Biochemist: A histidine on a target loop lies against aromatic rings and an aspartate of our starting nanobody. The target is a DUF433 domain-containing protein from Solibacteraceae, possibly just one domain of it.

The target sequence is: MSAEKRARLNEIVSADPQLMHGTPCFRGTRVPVHLLLDDLKSGATINEFLAGCPSVPRSFVEAYLELAQDLVAECVVS

The starting nanobody is: QVKLEESGGGLVQAGGSLRLSCAASGSTSYLYNMGWFRQAPGKEREFVADIVLRDDRTYYADSVKGRFTIYRDNYKNTVYLQMNSLKPEDTAVYYCNAYSYRDDLDYWGQGTQVTVSS

Predicted starting complex, target first:
């Protein structure tokens, strides 16, 4: 993963050992990032996730999904 | 809204065992984890153990590892804390806690007293 993508990821996700036992959360919140994917897998929309987790900015959700796509592409192309 | 009700506290001799229970009711589908904190008189509340409800991952404070076991009953939204090899230092009010990721709030029970005599 490039330094630029790491920097972008660090702007939207944090893992603090003092919060949620170090579980990756959307930065500035205690909402674990995996809950987004769990909601989507269960058929919820991004709008429904955001309504359920109002502390999470929409831009963070969109950036997370874009970075996840880019990471998968990097792994396959490498 | 979520309601947490603890039970199982009491007086026990050092080396003994107790099992605490916490039942969750109300809007429980958005709870991420349930667990236990404790507070001795004159001290700050401290983490004891919790369990992540989706995958049953468990976490323990160092002071209780190997002596306490947290687990849950899938059918009743109930979490248990099995406390073995109890020490006088474990004397505290034990509070059930749950985090709701929809509300971004912690919920707390009323507390149950555990007293360990030497």
């Amino acid at each position: 993963m490039s330094a630029e993508k790491r920097a972008r990821l660090n702007e939207i996700v944090s893992a603090d050992p003092q919060l949620m036992h170090g579980t990756p959360c959307f930065r500035g919140t205690r909402v674990p990032v995996h809950l987004l994917l769990d909601d989507l897998k269960s058929g919820a929309t991004i709008n429904e996730f955001l309504a359920g987790c109002p502390s999470v900015p929409r831009s963070f959700v969109e950036a997370y999904l874009e970075l996840a796509q880019d990471l998968v592409a990097e792994c396959v192309v490498s | 809204q979520v309601k947490l009700e603890e039970s199982g506290g009491g007086l026990v001799q050092a080396g003994g065992s107790l099992r605490l229970s916490c039942a969750a009711s109300g809007s429980t589908s958005y709870l991420y984890n349930m667990g236990w904190f404790r507070q001795a008189p004159g001290k700050e509340r401290e983490f004891v153990a919790d369990i992540v409800l989706r995958d049953d991952r468990t976490y323990y404070a160092d002071s209780v590892k190997g002596r306490f076991t947290i687990y849950r009953d899938n059918y009743k939204n109930t979490v248990y804390l099995q406390m073995n090899s109890l020490k006088p230092e474990d004397t505290a009010v034990y509070y059930c806690n749950a985090y709701s990721y929809r509300d971004d709030l912690d919920y707390w029970g009323q507390g149950t007293q555990v007293t360990v005599s030497s």

Structural biologist: Everything said here about structure and binding comes from computed predictions, not measurements. Numbering runs sequentially along each chain, without an antibody scheme, and each variant is compared with the template, the best design so far.

Biochemist: The binder's Asp106, in CDR3, forms a salt bridge with target Arg30. What does D106E do?

Structural biologist: It ranks worse, and the model cannot place the binder reliably. The charge is the same, so the extra methylene may put the carboxylate in a less suitable position.

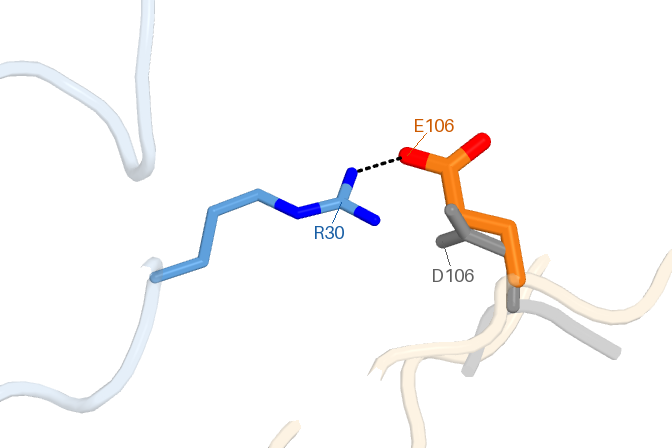
D106E beside target Arg30, with the old side chain gray, the new one orange and the target blue. These views use one predicted model apiece and draw its polar contacts as dashes; some don't hold up in repeat predictions, and the text doesn't count them.

Biochemist: Nearby, binder Asp104 only grazes target Arg30 and Ser55. How does D104Q fare?

Structural biologist: Computed binding goes up, and this becomes the template. Gln104 rests against target Thr29 and hydrogen-bonds to Ser55 and the Arg30 backbone. A longer, neutral amide probably reaches partners that aspartate cannot. Elsewhere, binder Arg54 gains contact with target Leu35 and a salt bridge to Asp39.

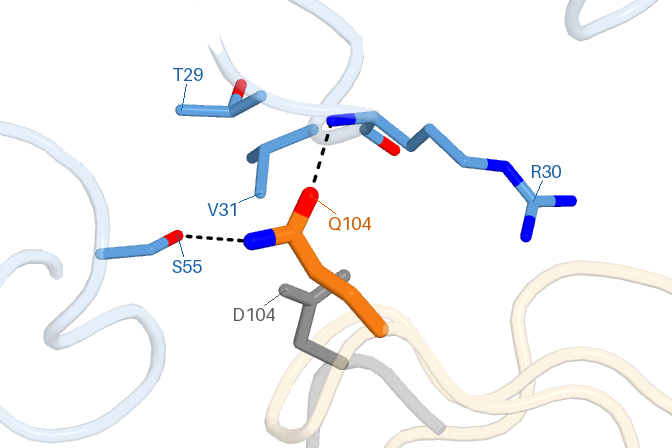
D104Q with target Thr29, Arg30, Val31 and Ser55.

Biochemist: Tyr59 in CDR2 lies against that target histidine, His21. What about Y59N?

Structural biologist: The variant is far less likely to bind, by the model, and has no dependable placement. A small amide presumably cannot replace the broad ring against the histidine.

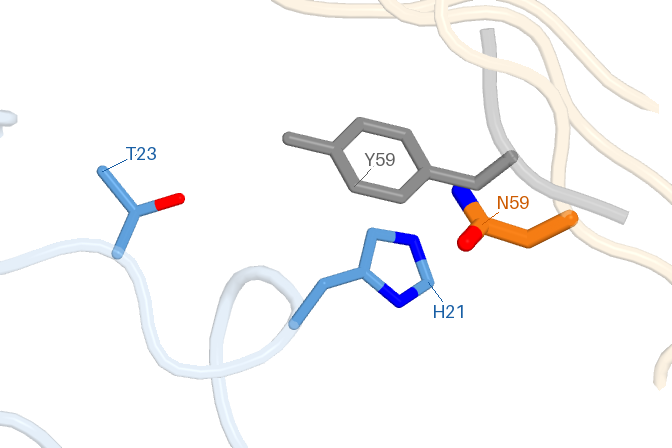
Y59N with target His21 and Thr23.

Biochemist: Arg54 in CDR2 touches target Leu35 and forms salt bridges with Asp38 and Asp39. What happens with R54Y?

Structural biologist: It ranks about the same, so the template keeps arginine. Tyrosine sits against target His34 and Asp38, and that packing may offset the lost salt bridges.

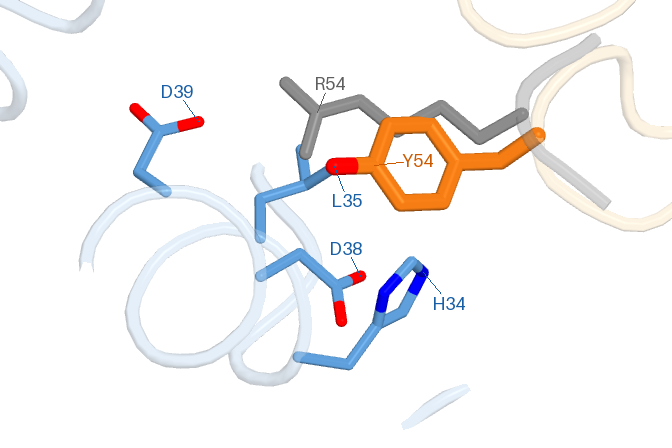
R54Y with target His34, Leu35, Asp38 and Asp39.

Biochemist: Tyr32 in CDR1 nestles among target Met20, Pro32, His34 and Leu35, hydrogen-bonding to His34. And Y32H?

Structural biologist: The predicted effect is strongly negative, and no trustworthy complex emerges. Histidine is probably too small and polar for this largely hydrophobic patch.

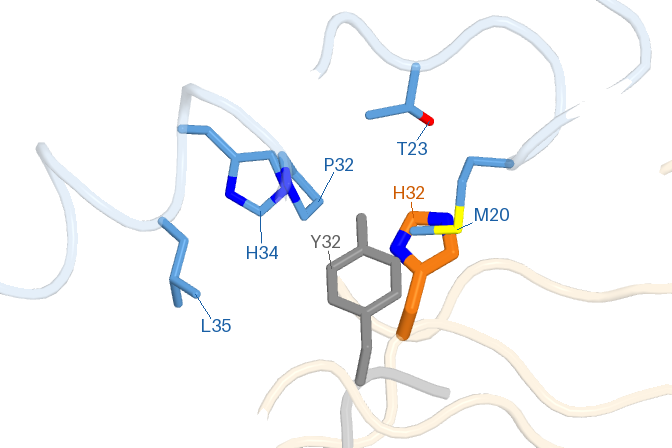
Y32H with target Met20, Pro32, His34 and Leu35.

Biochemist: In CDR3, Tyr99 touches target Met20 and Arg30 and hydrogen-bonds to the Arg30 backbone, Tyr101 meets Leu35 and Cys53, and Asp106 pairs with Arg30. What does Y99F/Y101M/D106E give?

Structural biologist: The modelled interaction gets weaker. Phe99 keeps the packing without the hydrogen bond, Glu106 keeps the salt bridge, and Met101 meets target Pro32, His34 and Leu35. The binder shifts: its Tyr30 reaches target Leu35, while its Tyr32 leaves Pro32 and His34 to hydrogen-bond with Thr23 and the Met20 backbone. That rearrangement may be the cost, but no single change can be blamed.

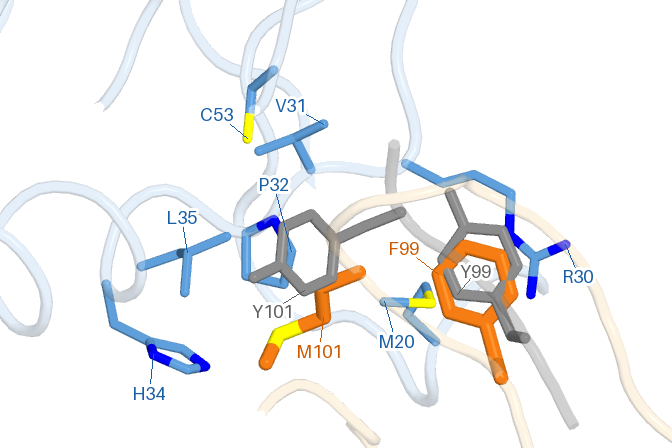
Y101M and Y99F with target Met20, Arg30, Pro32, His34, Leu35 and Cys53.

Biochemist: Suppose binder Tyr59, against target His21, turns aliphatic with Y59L?

Structural biologist: That ranks worse. Leucine still touches His21, but binder Asp50 loses its packing there. A flat ring seems to support this cluster better than a branched chain.

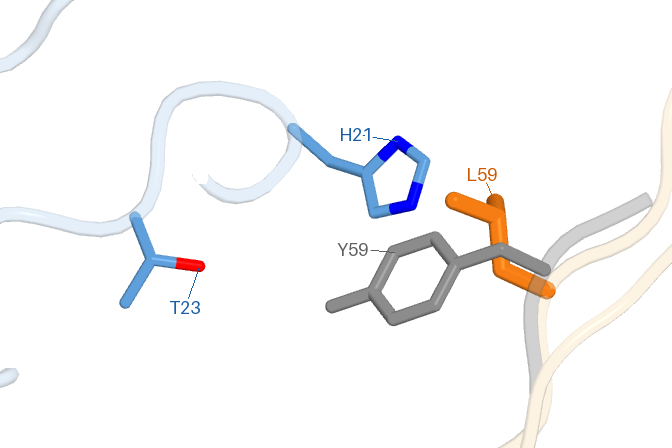
Y59L with target His21 and Thr23.

Biochemist: Y59H/Y101F/D106S changes the binder's ring on target His21, its ring on Leu35 and Cys53, and its acid at Arg30. What is the result?

Structural biologist: Computed binding goes down sharply, leaving the binder's position uncertain. Serine cannot form the salt bridge, which is a plausible cause, though either ring change could contribute.

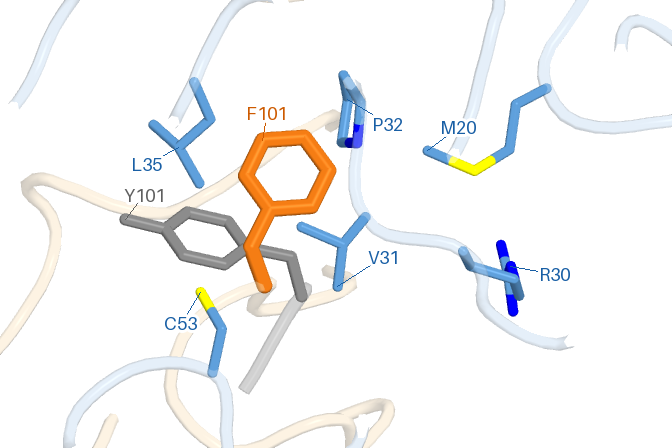
Y101F with target Pro32, Leu35 and Cys53.

Biochemist: What of Y99T, where the binder's tyrosine spans target Met20 and Arg30?

Structural biologist: It ranks far worse, with no convincing arrangement of the chains. Threonine is probably too short to cover the methionine and the arginine.

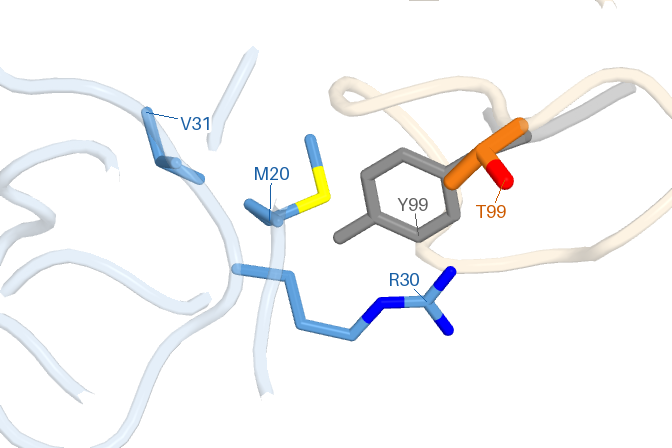
Y99T with target Met20, Arg30 and Val31.

Biochemist: Binder Asn33 and Asp55 have no consistent target contact, while Arg54 pairs with target Asp38 and Asp39. How does N33L/R54Y/D55S do?

Structural biologist: The modelled interaction gets stronger, and all three changes enter the template. Leu33, in CDR1, now meets target Met20. Tyr54 lies against target His34 and Asp38 and hydrogen-bonds to Asp38, while binder Ser55 finds no regular partner. Since R54Y alone is about neutral, leucine's hydrophobic contact is an attractive explanation, but D55S or the combination could matter too.

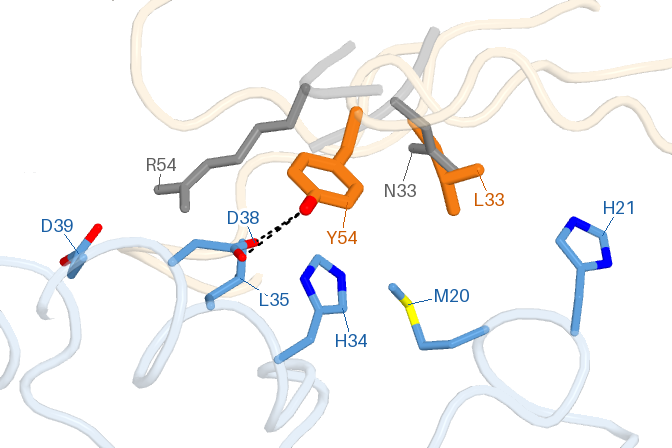
R54Y and N33L with target Met20, His34, Leu35, Asp38 and Asp39.

Biochemist: Binder Gln104 now lies along target Thr29, Arg30 and Val31, hydrogen-bonding to target Ser55 and the Arg30 backbone. What does Q104F do?

Structural biologist: By the model, binding becomes much less likely, and the complex is poorly defined. Phenylalanine cannot make those hydrogen bonds and may be too bulky here.

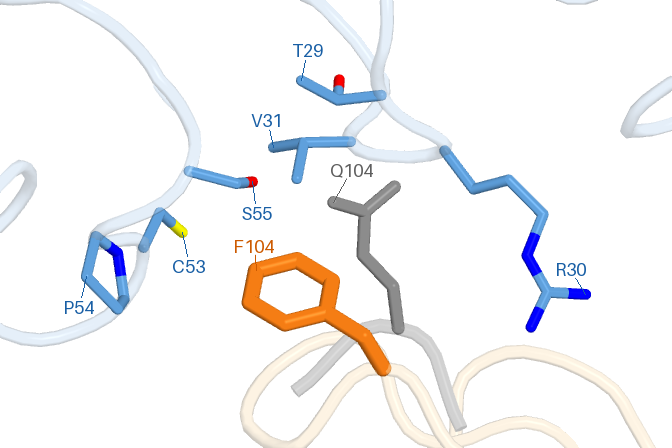
Q104F with target Thr29, Arg30, Val31 and Ser55.

Biochemist: Arg102 in CDR3 rests on target Gly52. And R102I?

Structural biologist: The predicted effect is negative. Isoleucine also touches Gly52, so the contacts do not explain the difference.

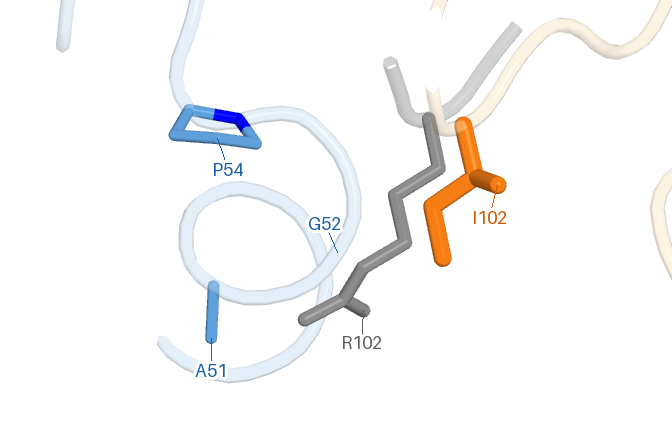
R102I with target Ala51, Gly52 and Pro54.

Biochemist: Take Y32S/L33K/R102Y. Binder Tyr32 covers the patch around target Pro32, Leu33 touches Met20, and Arg102 touches Gly52.

Structural biologist: This variant ranks far worse, and the model settles on no clear binding mode. Removing the ring and putting a charge beside Met20 probably spoils the hydrophobic packing, although the three effects cannot be separated.

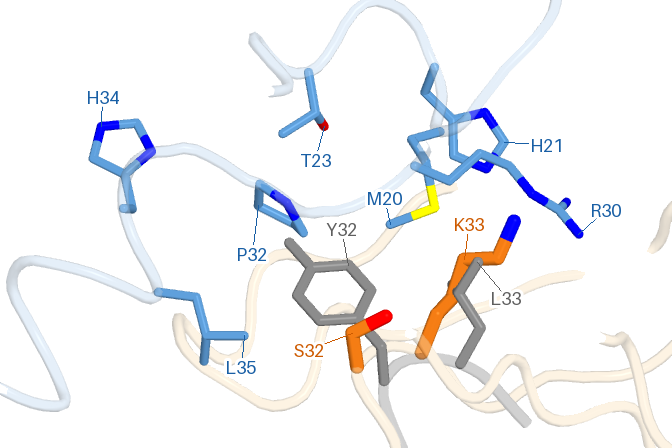
Y32S and L33K with target Met20, Pro32, His34 and Leu35.

Biochemist: Y32W/D50V/Y59R alters that same binder tyrosine, plus Asp50, which hydrogen-bonds to target His21, and Tyr59, which leans on it. What follows?

Structural biologist: Computed binding goes down steeply, with no reliable geometry to inspect. Tryptophan may crowd its patch, valine cannot supply the side-chain hydrogen bond, and arginine replaces a ring with a charge. Any of these could be responsible.

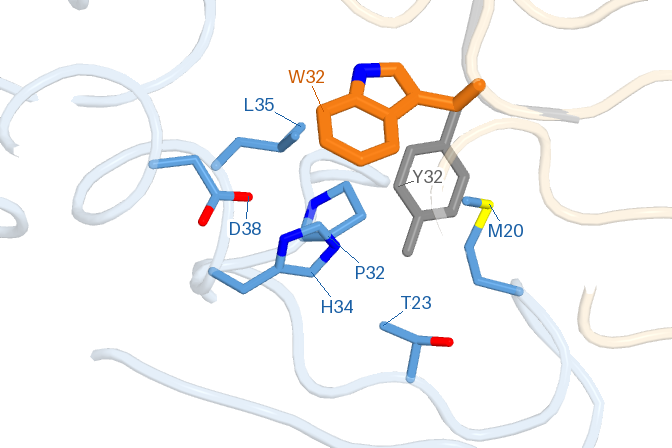
Y32W laid onto the template's pose, with target Met20, Pro32, His34 and Leu35.

Biochemist: Binder Tyr30 just brushes target Gly52, Asp50 bonds to His21, and Gln104 bonds to target Ser55 and the Arg30 backbone. What about Y30H/D50P/Q104E?

Structural biologist: The modelled interaction gets much weaker. His30 makes no lasting contact, and Pro50 touches His21 without the hydrogen bond. Glu104 keeps its hydrogen bonds and touches target Val31, but loses packing with Thr29 and Arg30. Proline might distort its strand, or the charge at 104 might be unwelcome; this variant cannot distinguish those possibilities.

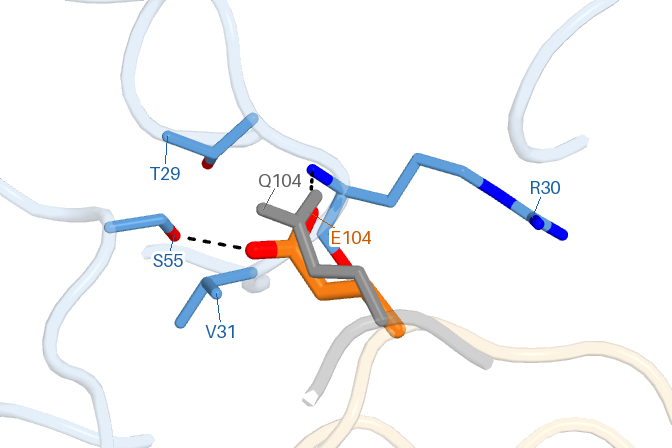
Q104E with target Thr29, Arg30, Val31 and Ser55.

Biochemist: Binder Tyr99 still lies over target Met20 and Arg30. How does Y99R rank?

Structural biologist: Far worse, and the binder has no well-defined seat. A flexible, positive side chain probably covers Met20 poorly and repels Arg30.

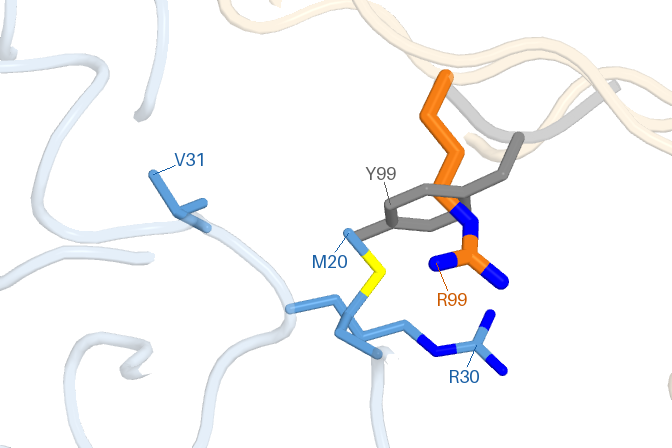
Y99R with target Met20, Arg30 and Val31.

Biochemist: That tyrosine also hydrogen-bonds to the target's Arg30 backbone. What does Y99H do?

Structural biologist: The predicted effect is large and negative. His99 keeps both the packing partners and the hydrogen bond, while binder Gln104 loses its contact with target Val31 and its hydrogen bond to target Ser55. The contacts alone hardly explain so large a drop; the smaller, more polar ring may suit Met20 poorly.

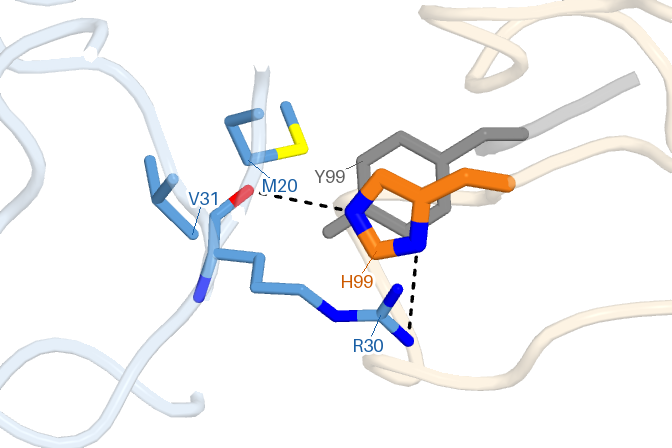
Y99H with target Met20, Arg30 and Val31.

Biochemist: And Y99F alone, at that same tyrosine on target Met20 and Arg30?

Structural biologist: It is more likely to bind, by the model, and becomes the template. Phe99 keeps the packing and gives up the backbone hydrogen bond. Gln104 loses the same contacts as with histidine, so those losses are unlikely to explain either outcome. Position 99 seems to need a hydrophobic six-membered ring more than a hydrogen bond. Y99F also belongs to an earlier combination that ranks worse, which shows how grouped changes can hide a useful one.

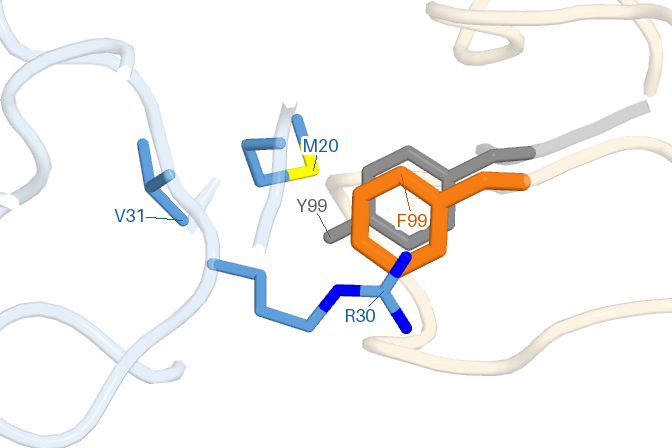
Y99F with target Met20, Arg30 and Val31.

Biochemist: Which design is best overall?

Structural biologist: The one carrying N33L/R54Y/D55S/Y99F/D104Q. It ranks far better than the start, and its interface is predicted with confidence.

Its sequence is: QVKLEESGGGLVQAGGSLRLSCAASGSTSYLYLMGWFRQAPGKEREFVADIVLYSDRTYYADSVKGRFTIYRDNYKNTVYLQMNSLKPEDTAVYYCNAFSYRDQLDYWGQGTQVTVSS

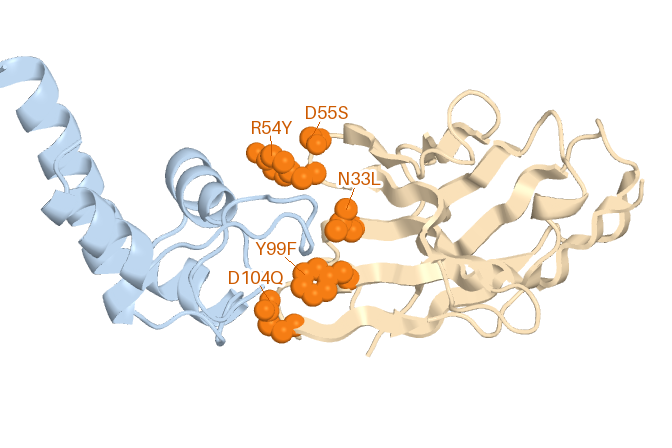
The final complex, with the target pale blue, the binder pale orange and side chains that differ from the start as orange spheres.

Biochemist: So what does this target want from a binder?

Structural biologist: The predictions favor hydrophobic cover around target Met20, Pro32 and Leu35, supplied by binder Tyr32, Phe99, Tyr101 and probably Leu33. At target His21, they favor the ring of Tyr59, alongside the hydrogen-bonding Asp50 and framework Phe47, which is never varied. Around target Arg30, they favor a neutral glutamine at binder position 104 for the backbone and a short aspartate at 106 for the charge. Binder Arg102 is preferred to isoleucine by target Gly52. Binder position 54 appears more tolerant, and Tyr54 is not among the final design's steady contacts.

The predictions argue against smaller or charged side chains at 99, histidine at 32, asparagine or leucine at 59, phenylalanine at 104 and a longer acid at 106.